Designing a minibinder against a Brevibacillus DUF4937 protein

The target, a DUF4937 domain-containing protein from Brevibacillus, or possibly one domain of it: MLIKWIACQVREGQKQSFSRGQEQWRAVREVDGFLGQAGGWNVSDPAEAVILAFWRDEAAYRAFMANHHDPIFAKTRQQQTYERIRVELYERVRDMPGTMENVLDALAVGKWLRLERRPVLPEADSLAGWTGAAAGVAGKAVKDGGRFLVATVWDAAQPDQEGTSGAIIAALEDAWLVLP

The starting binder, 68 residues in three helices: GREEELERLIEKFRERFQEAEEEEERREIFFAIAEEIKKLFGLDLDDPEDFLRFRRILYYVFSALLLK

Predicted starting complex, target first:
Amino acid sequence: MLIKWIACQVREGQKQSFSRGQEQWRAVREVDGFLGQAGGWNVSDPAEAVILAFWRDEAAYRAFMANHHDPIFAKTRQQQTYERIRVELYERVRDMPGTMENVLDALAVGKWLRLERRPVLPEADSLAGWTGAAAGVAGKAVKDGGRFLVATVWDAAQPDQEGTSGAIIAALEDAWLVLP
Amino acid sequence: GREEELERLIEKFRERFQEAEEEEERREIFFAIAEEIKKLFGLDLDDPEDFLRFRRILYYVFSALLLK
């Protein structure tokens, strides 16, 4: 499973235009190998849009980028709404079940997304006690073998920014949810 | 001069360009650089002479960014 983390720094006064554009990504739901997508606004930086997308594998993702992405993106008109974009790709290395079996099932009920970059793969039990987490996933960066992602989806209380304030918490937008 | 301003522009974007992992990031960096060049040189791309100058400067900047 390939995990795509998108972060956009949205221009002042452009949040509504960005959000309307993001809703048009529902067109991706029928693309071969698409597994789900969710996103929302960073609670600590209200101008930052955060999106997490899931693909069966890198081959399916690359076929989407080659054949489907640009026509959809052009119709959204989102490029004019942000001044910076960051895109990170991760290969799933661990499922982290919570109250639900996997992160894809959790997308349907998610209220919050917690994303953290780490220099080492966390121990399996390091995330096991998170009260309120529906599910999560850990990934290894495709282009940086020393970078890992821990992504968790939460369906009730807002998660903490534990440790050294490096975690990103997004308030999920229902209208940005895309499920196959 | 203008050469110093171009070098500052190149250094401003060098880290972002080197850290970009995906096409979307490089595309946005291209757009940002293009806007900075237009501003720095006061170029109107509807003017054919300005458009040719813009393309020459853009090629110079990206050649410098790709040299690593």
């Amino acid at each position: 499973m390939l995990i795509k983390w998108i972060a956009c720094q949205v221009r002042e006064g452009q949040k509504q235009s960005f959000s309307r554009g993001q809703e048009q990504w529902r067109a991706v739901r029928e693309v071969d190998g698409f597994l789900g997508q969710a996103g929302g606004w960073n609670v600590s930086d209200p101008a930052e849009a955060v999106i997490l997308a899931f693909w069966r594998d890198e081959a399916a993702y690359r076929a989407f980028m080659a054949n489907h992405h640009d026509p959809i993106f052009a119709k959204t008109r989102q490029q004019q709404t942000y001044e910076r974009i960051r895109v990170e790709l991760y290969e799933r290395v661990r499922d982290m079940p919570g109250t639900m079996e996997n992160v894809l099932d959790a997308l349907a009920v998610g209220k919050w997304l917690r994303l953290e970059r780490r220099p080492v793969l966390p121990e399996a039990d390091s995330l096991a006690g998170w009260t309120g987490a529906a599910a999560g996933v850990a990934g290894k960066a495709v282009k940086d073998g020393g970078r890992f992602l821990v992504a968790t989806v939460w369906d009730a209380a807002q998660p903490d920014q534990e440790g050294t304030s490096g975690a990103i918490i997004a308030a999920l937008e229902d209208a940005w949810l895309v499920l196959p | 001069g203008r050469e110093e301003e171009l070098e500052r522009l190149i250094e401003k974007f060098r880290e972002r360009f080197q850290e970009a992992e995906e096409e979307e990031e490089r595309r946005e960096i291209f757009f940002a650089i293009a806007e900075e060049i237009k501003k720095l040189f006061g170029l109107d791309l509807d003017d054919p002479e300005d458009f040719l100058r813009f393309r020459r400067i853009l090629y110079y900047v990206f050649s410098a960014l790709l040299l690593k």

The site centres on the target's strand from E83 to L89, with helical residues such as R62, M65 and D70 nearby. Basic side chains abound, including K4, R84, R86, K143 and R147. The binder faces them mainly with its second helix and the preceding loop. All structures and binding effects here are computed, and none is an experimental finding. Each step mutates the working design, meaning the best binder so far.

Step 1. Rank E28Q+P48E against the starting design: which is predicted to bind more strongly?

Result: The variant, which becomes the working design. In helix 2, Q28 keeps the glutamate's packing against target Y82, E83 and I85 and adds a hydrogen bond to the Y82 backbone. Binder E24 also gains contact with target H69. An amide can donate a hydrogen bond and avoids repelling E83, which may explain the gain. Position 48, in helix 3, stays off the target, but its contribution cannot be separated.

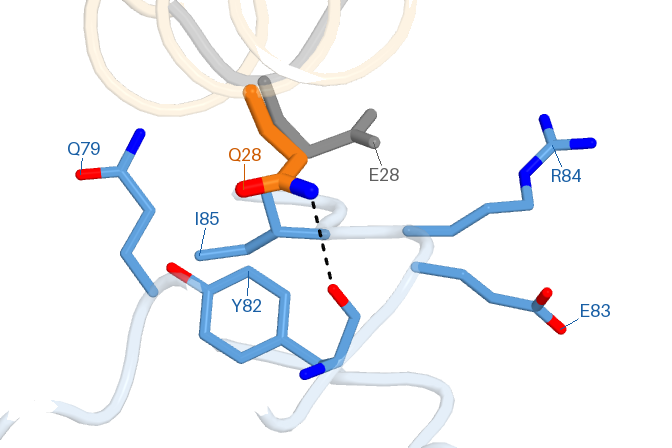
E28Q beside target Y82, E83 and I85, with old side chains gray, new ones orange and target residues blue throughout the close-ups. Only one of the repeated predictions is pictured each time, with dashes for its possible hydrogen bonds; the description keeps to bonds found in a majority of the models.

Step 2. Is A32V+F41Y predicted to be the better binder?

Result: Yes, and both mutations are kept. In helix 2, V32 reaches target E83, which alanine does not, while position 41 remains outside the interface. Binder E24 trades its contact with target H69 for a hydrogen bond to Y61, and binder Q28 gains one to the target's Q79 backbone. The larger valine may improve the fit, though neither mutation is tested alone.

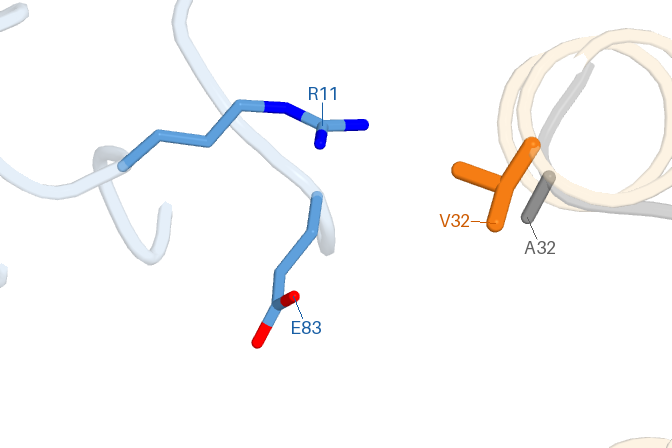
A32V with target R11 and E83.

Step 3. Before ordering E21R+R27S, should we expect it to hurt binding?

Result: Yes, predicted binding suffers badly, and the variant has no reliable placement. In the working design, loop residue E21 pairs with target R147 and hydrogen-bonds through its backbone to K143, while binder R27 pairs with target D70. Arginine at 21 would face like charges, and serine at 27 cannot form a salt bridge.

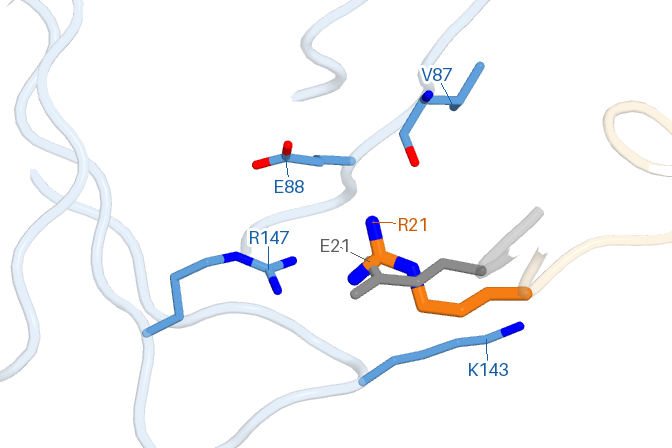
E21R near target K143 and R147, overlaid on the earlier design's pose.

Step 4. Which should bind more strongly, E22Y+F31Y or the working design?

Result: The working design, by a wide predicted margin; the variant's position is uncertain. Binder E22 bridges to target R62 and K143 and rests on V87 and L89. Tyrosine removes that charge and adds bulk. Binder F31 lies against target Q79 and Q80, where an added hydroxyl might also fit poorly.

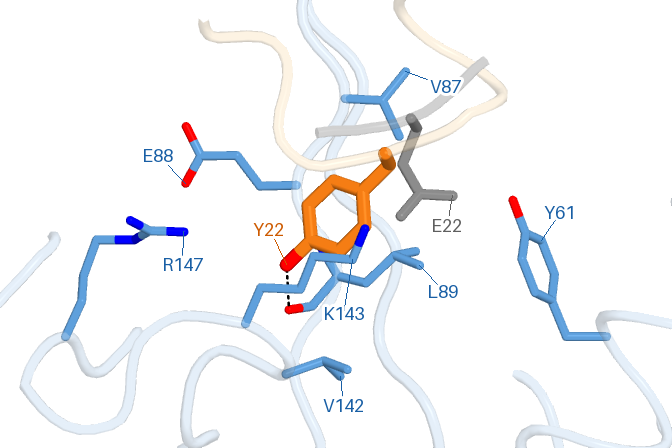
E22Y among target V87, L89, K143 and R147.

Step 5. Does R14K+R55I+Y59A+L65I come out as the better binder?

Result: Yes, it is predicted better and becomes the working design. Position 14 is in helix 1 and the others are in helix 3. None holds a lasting contact with the target before or after, so contacts do not explain the gain. An effect on the binder's own fold is possible.

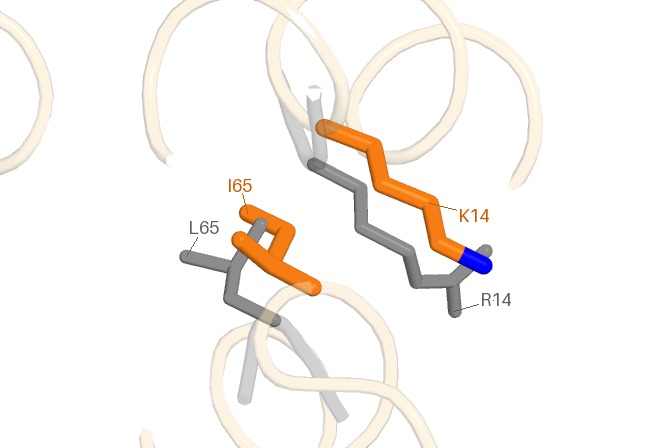
R14K and L65I, with no target residue close enough to draw.

Step 6. Is R16Q+Y60P expected to hurt binding?

Result: No, it is predicted to be essentially neutral, and is not kept. In helix 1, R16 lies against target R84, positive beside positive. Glutamine keeps the packing without the repulsion. Binder E19 and E25 gain salt bridges to target R84 and R86 respectively, and binder E24 hydrogen-bonds to target H69. Proline at 60 is off the interface but could strain helix 3.

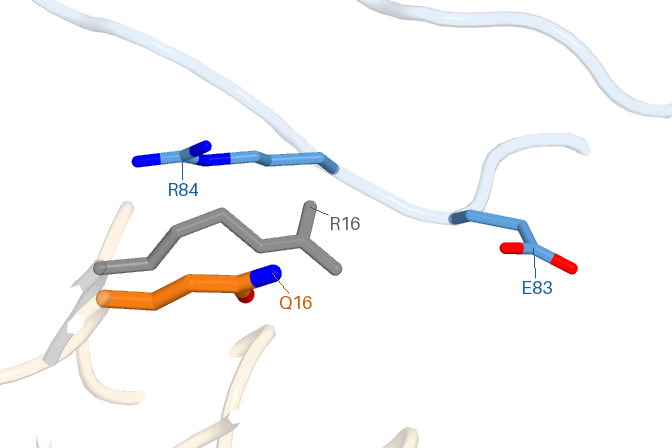
R16Q with target E83 and R84.

Step 7. How does R16N+E24L+Q28Y+F31L rank against the working design?

Result: It is predicted to be far weaker, with no dependable pose. Binder E24 pairs with target K4, hydrogen-bonds to Y61 and packs against M65 and V87; leucine could offer only the packing. Tyrosine replaces the Q28 amide that bonds to the target backbone, and residues 16 and 31, against target R84 and Q79/Q80, both shrink. No single cause can be identified.

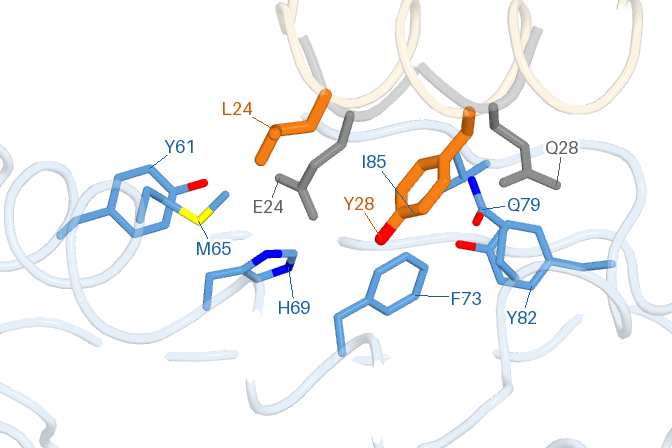
Q28Y and E24L near target Y61, M65, Q79 and Y82, overlaid on the earlier design's pose.

Step 8. Is R16Q+D47N predicted to be an improvement?

Result: No, it is predicted comparable and is set aside. Q16 again rests on target R84, and binder E19, E24 and E25 gain the same contacts as in step 6. Loop position 47 stays clear of the target. Obtaining the same outcome without Y60P suggests that the proline was not hiding a benefit.

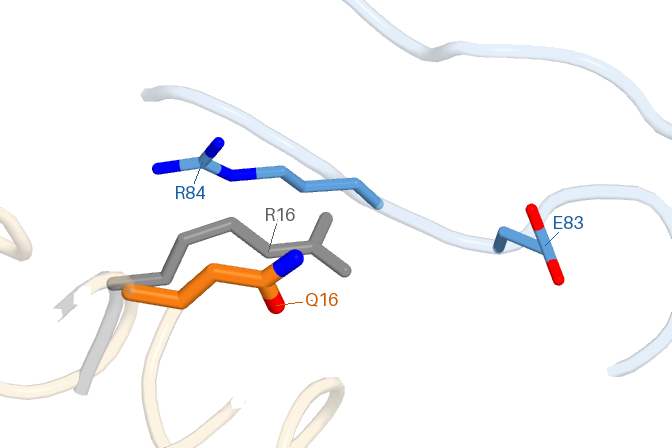
R16Q next to target E83 and R84.

Step 9. Would ordering E11R+R16Q mean giving up binding strength?

Result: No, the predicted effect is about neutral, and the working design stays. Binder position 11, in helix 1, does not engage the target with either charge. Q16 packs on target R84, and the added contacts with target R84, R86 and H69 recur.

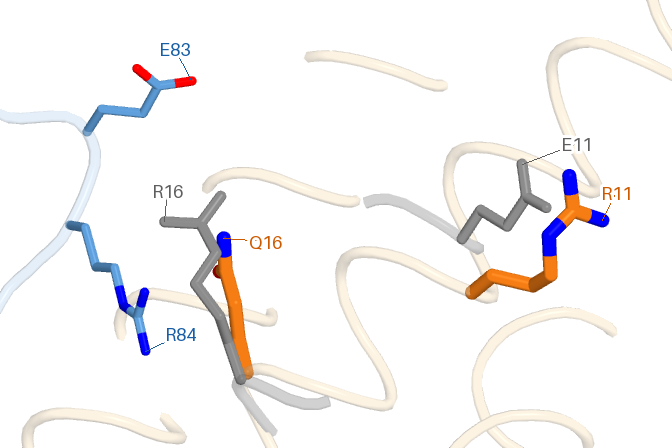
R16Q and E11R with target E83 and R84.

Step 10. Rank E24T+Q28H against the working design: which looks stronger?

Result: The working design is predicted to be far stronger. T24 loses the bonds to target K4 and Y61 and only grazes M65, H69, I85 and V87. H28 still packs and bonds to the target's Y82 backbone, but not to that of Q79. Binder E21 loses its hydrogen bond to target K143, and binder E22 its salt bridges to target R62 and K143. New contacts from binder E22 to target Y61 and binder E25 to target I85 evidently do not compensate. Threonine's short, uncharged side chain is a plausible cause, although histidine may contribute.

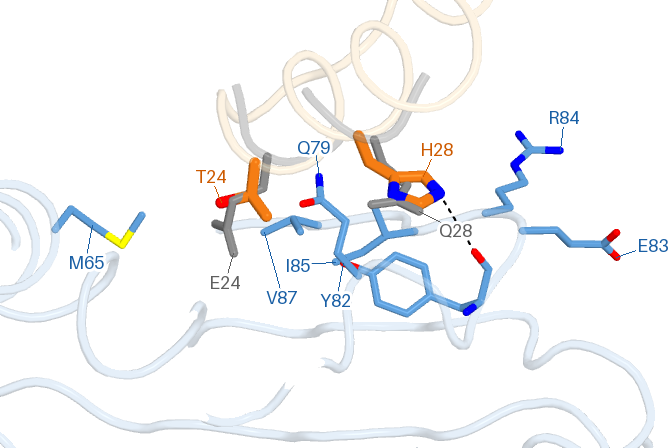
Q28H and E24T with target M65, Q79, Y82, I85 and V87.

Step 11. Is E21K+E22D+E25P+E35K predicted to be the better binder?

Result: No, it is predicted far worse and cannot be placed with confidence. The lysines reverse charges that pair with target R147 and R11. Aspartate shortens the reach of position 22 toward target R62 and K143. Proline could distort helix 2 and removes the E25 side chain, which packs on target R86 and V87 and bonds to the V87 backbone.

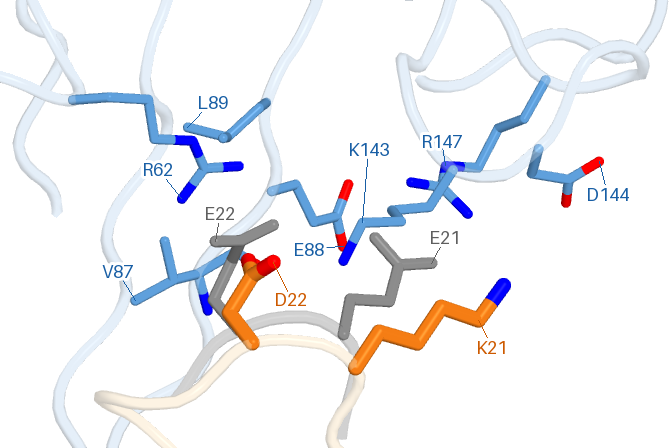
E22D and E21K near target R62, K143 and R147, overlaid on the earlier design's pose.

Step 12. Should we expect E22L+E35Q to cost any binding?

Result: Yes, the predicted loss is large, and the binder adopts a different pose. L22 has no lasting target contact, while Q35 merely brushes target D70. The former salt bridges, from binder E22 to target R62 and K143 and from binder E35 to target R11, are gone. These charges probably help orient the binder.

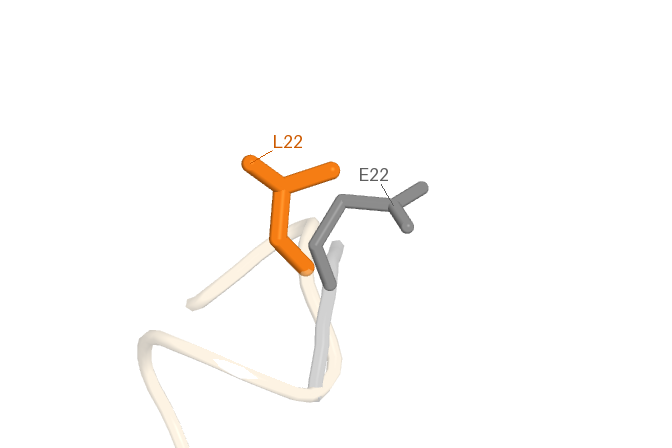
E22L, with the old binder overlaid on the variant's pose and no target residue close enough to draw.

Step 13. Which should bind more strongly, Q28G+E35L or the working design?

Result: The working design is predicted stronger. G28 loses the hydrogen bonds to the target backbone and hardly reaches Q79 and I85. L35 makes only glancing contact with target R11 in place of a salt bridge. Binder E24 switches its hydrogen bond from target Y61 to H69. The loss is smaller than in step 12, hinting that E22 matters more than E35, though the replacements differ.

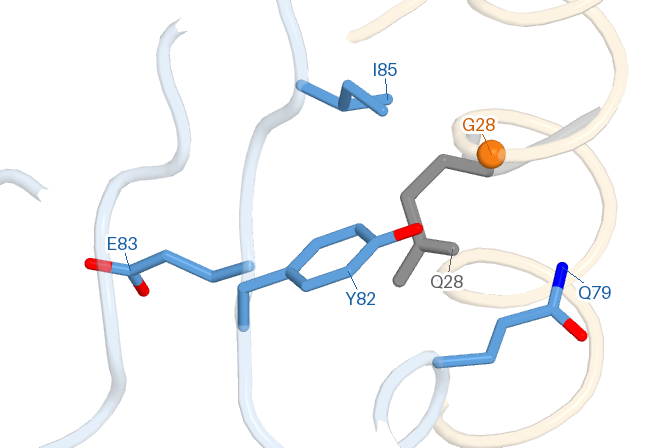
Q28G with target Q79, Y82, E83 and I85.

Step 14. Does K12R+R16L+E24T+E25D make a better binder?

Result: No, it is predicted far worse, with no trustworthy pose. Arginine keeps the charge with which binder K12 pairs with target E83, and leucine removes the like charge beside target R84. However, T24 cannot form a salt bridge with target K4, and D25 may fall short of the target's V87 backbone. The shortened side chains seem the likelier causes.

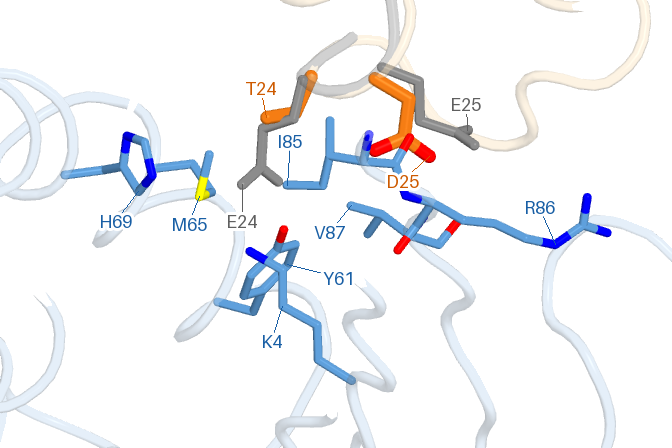
E24T and E25D near target K4, Y61, R86 and V87, overlaid on the earlier design's pose.

Step 15. Before R16N+E22L+E24Q+E25D goes on an order sheet, is it expected to hurt binding?

Result: Yes, predicted binding falls sharply and the placement is unreliable. L22 and Q24 remove the charges facing target R62, K143 and K4, while N16 and D25 offer shorter side chains to target R84 and V87. Glutamine preserves the length of residue 24, but these companions prevent judging whether length alone is enough.

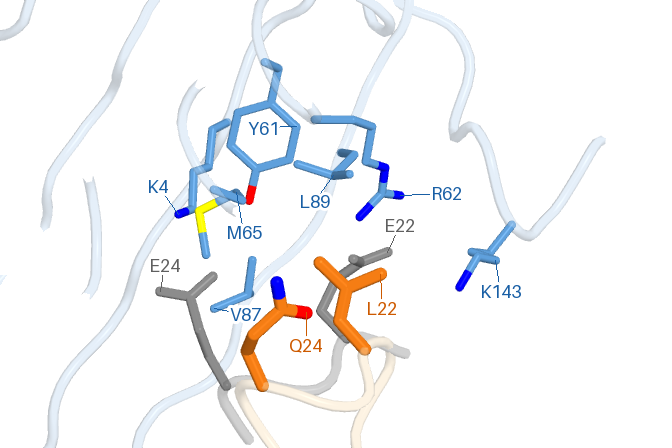
E22L and E24Q near target K4, Y61, R62 and K143, overlaid on the earlier design's pose.

Step 16. How does R2K+R16Q rank against the working design?

Result: They are predicted equivalent, so nothing changes. Binder position 2, early in helix 1, lies outside the interface. Q16 keeps its packing on target R84, and the extra contacts of step 6 return. Their recurrence with different partners points to R16Q as their source, yet they bring no predicted advantage.

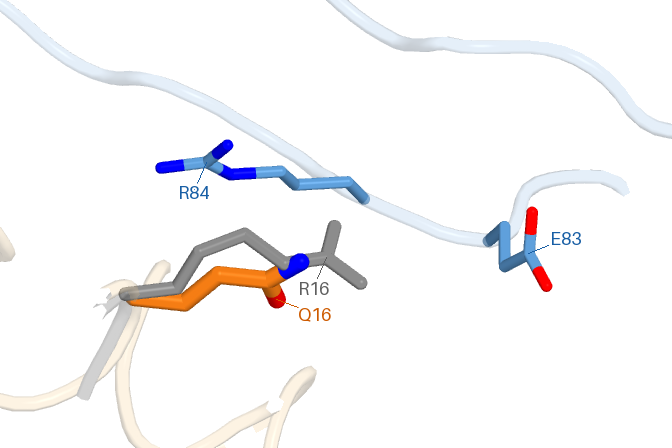
R16Q alongside target E83 and R84.

Step 17. Is L66A+L67K predicted to be the better binder?

Result: No, it is predicted comparable and is not adopted. These positions close helix 3 and begin the binder's tail. Neither engages the target before or after, which probably explains why losing the leucines matters little.

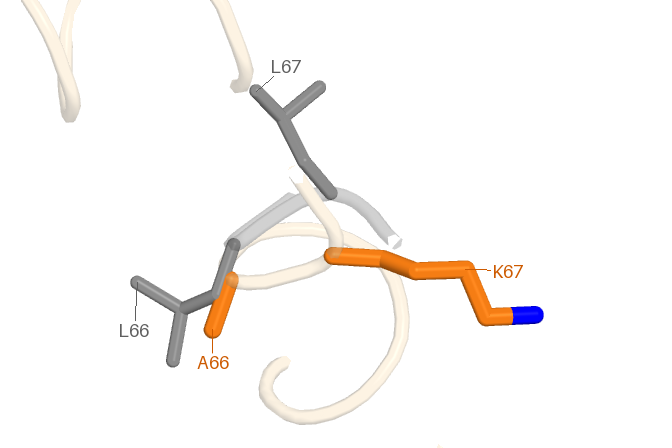
L66A and L67K, with no target residue close enough to draw.

Step 18. Should we expect R16L+E21R+E25W+V32T to hurt binding?

Result: Yes, the predicted loss is large, and no convincing pose emerges. R21 again puts positive charge where glutamate pairs with target R147. Bulky W25 replaces the glutamate bonded to the target's V87 backbone, while L16 and T32 alter the packing against target R84 and E83. The damage cannot be assigned to one mutation.

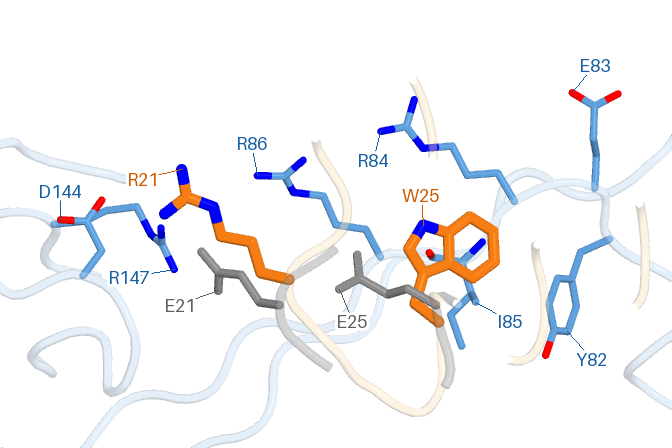
E25W and E21R near target R86 and R147, overlaid on the earlier design's pose.

The best design comes from step 5 and carries R14K+E28Q+A32V+F41Y+P48E+R55I+Y59A+L65I. It is predicted to bind far better than the start, with a confidently modelled interface.

Its sequence: GREEELERLIEKFKERFQEAEEEEERRQIFFVIAEEIKKLYGLDLDDEEDFLRFIRILAYVFSAILLK

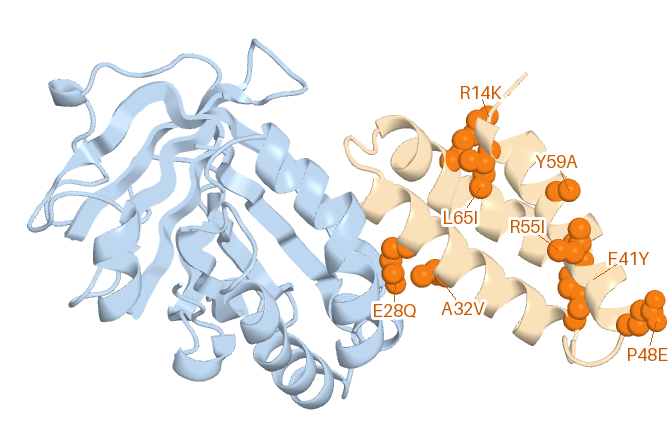
The final complex, with the target pale blue, the binder pale orange and side chains that differ from the start as orange spheres.

For this target, the predictions favor a run of binder glutamates: E21 facing target R147, E22 facing R62 and K143, E24 facing K4 and Y61, and E25 reaching the V87 backbone. Further along helix 2, they favor a neutral amide at 28 for the target's Q79 and Y82 backbone, with F31 against target Q79 and Q80 and a small hydrophobic V32 against target E83. Binder K12, R27 and E35 complement target E83, D70 and R11. Position 16 accepts arginine or glutamine about equally.

The predictions disfavor reversing, neutralizing or shortening the interface glutamates, and replacing Q28 with glycine, histidine or tyrosine. All these mutations come in combinations, so the evidence is firmer for preserving the acidic patch and its neighbours as a whole than for any one side chain.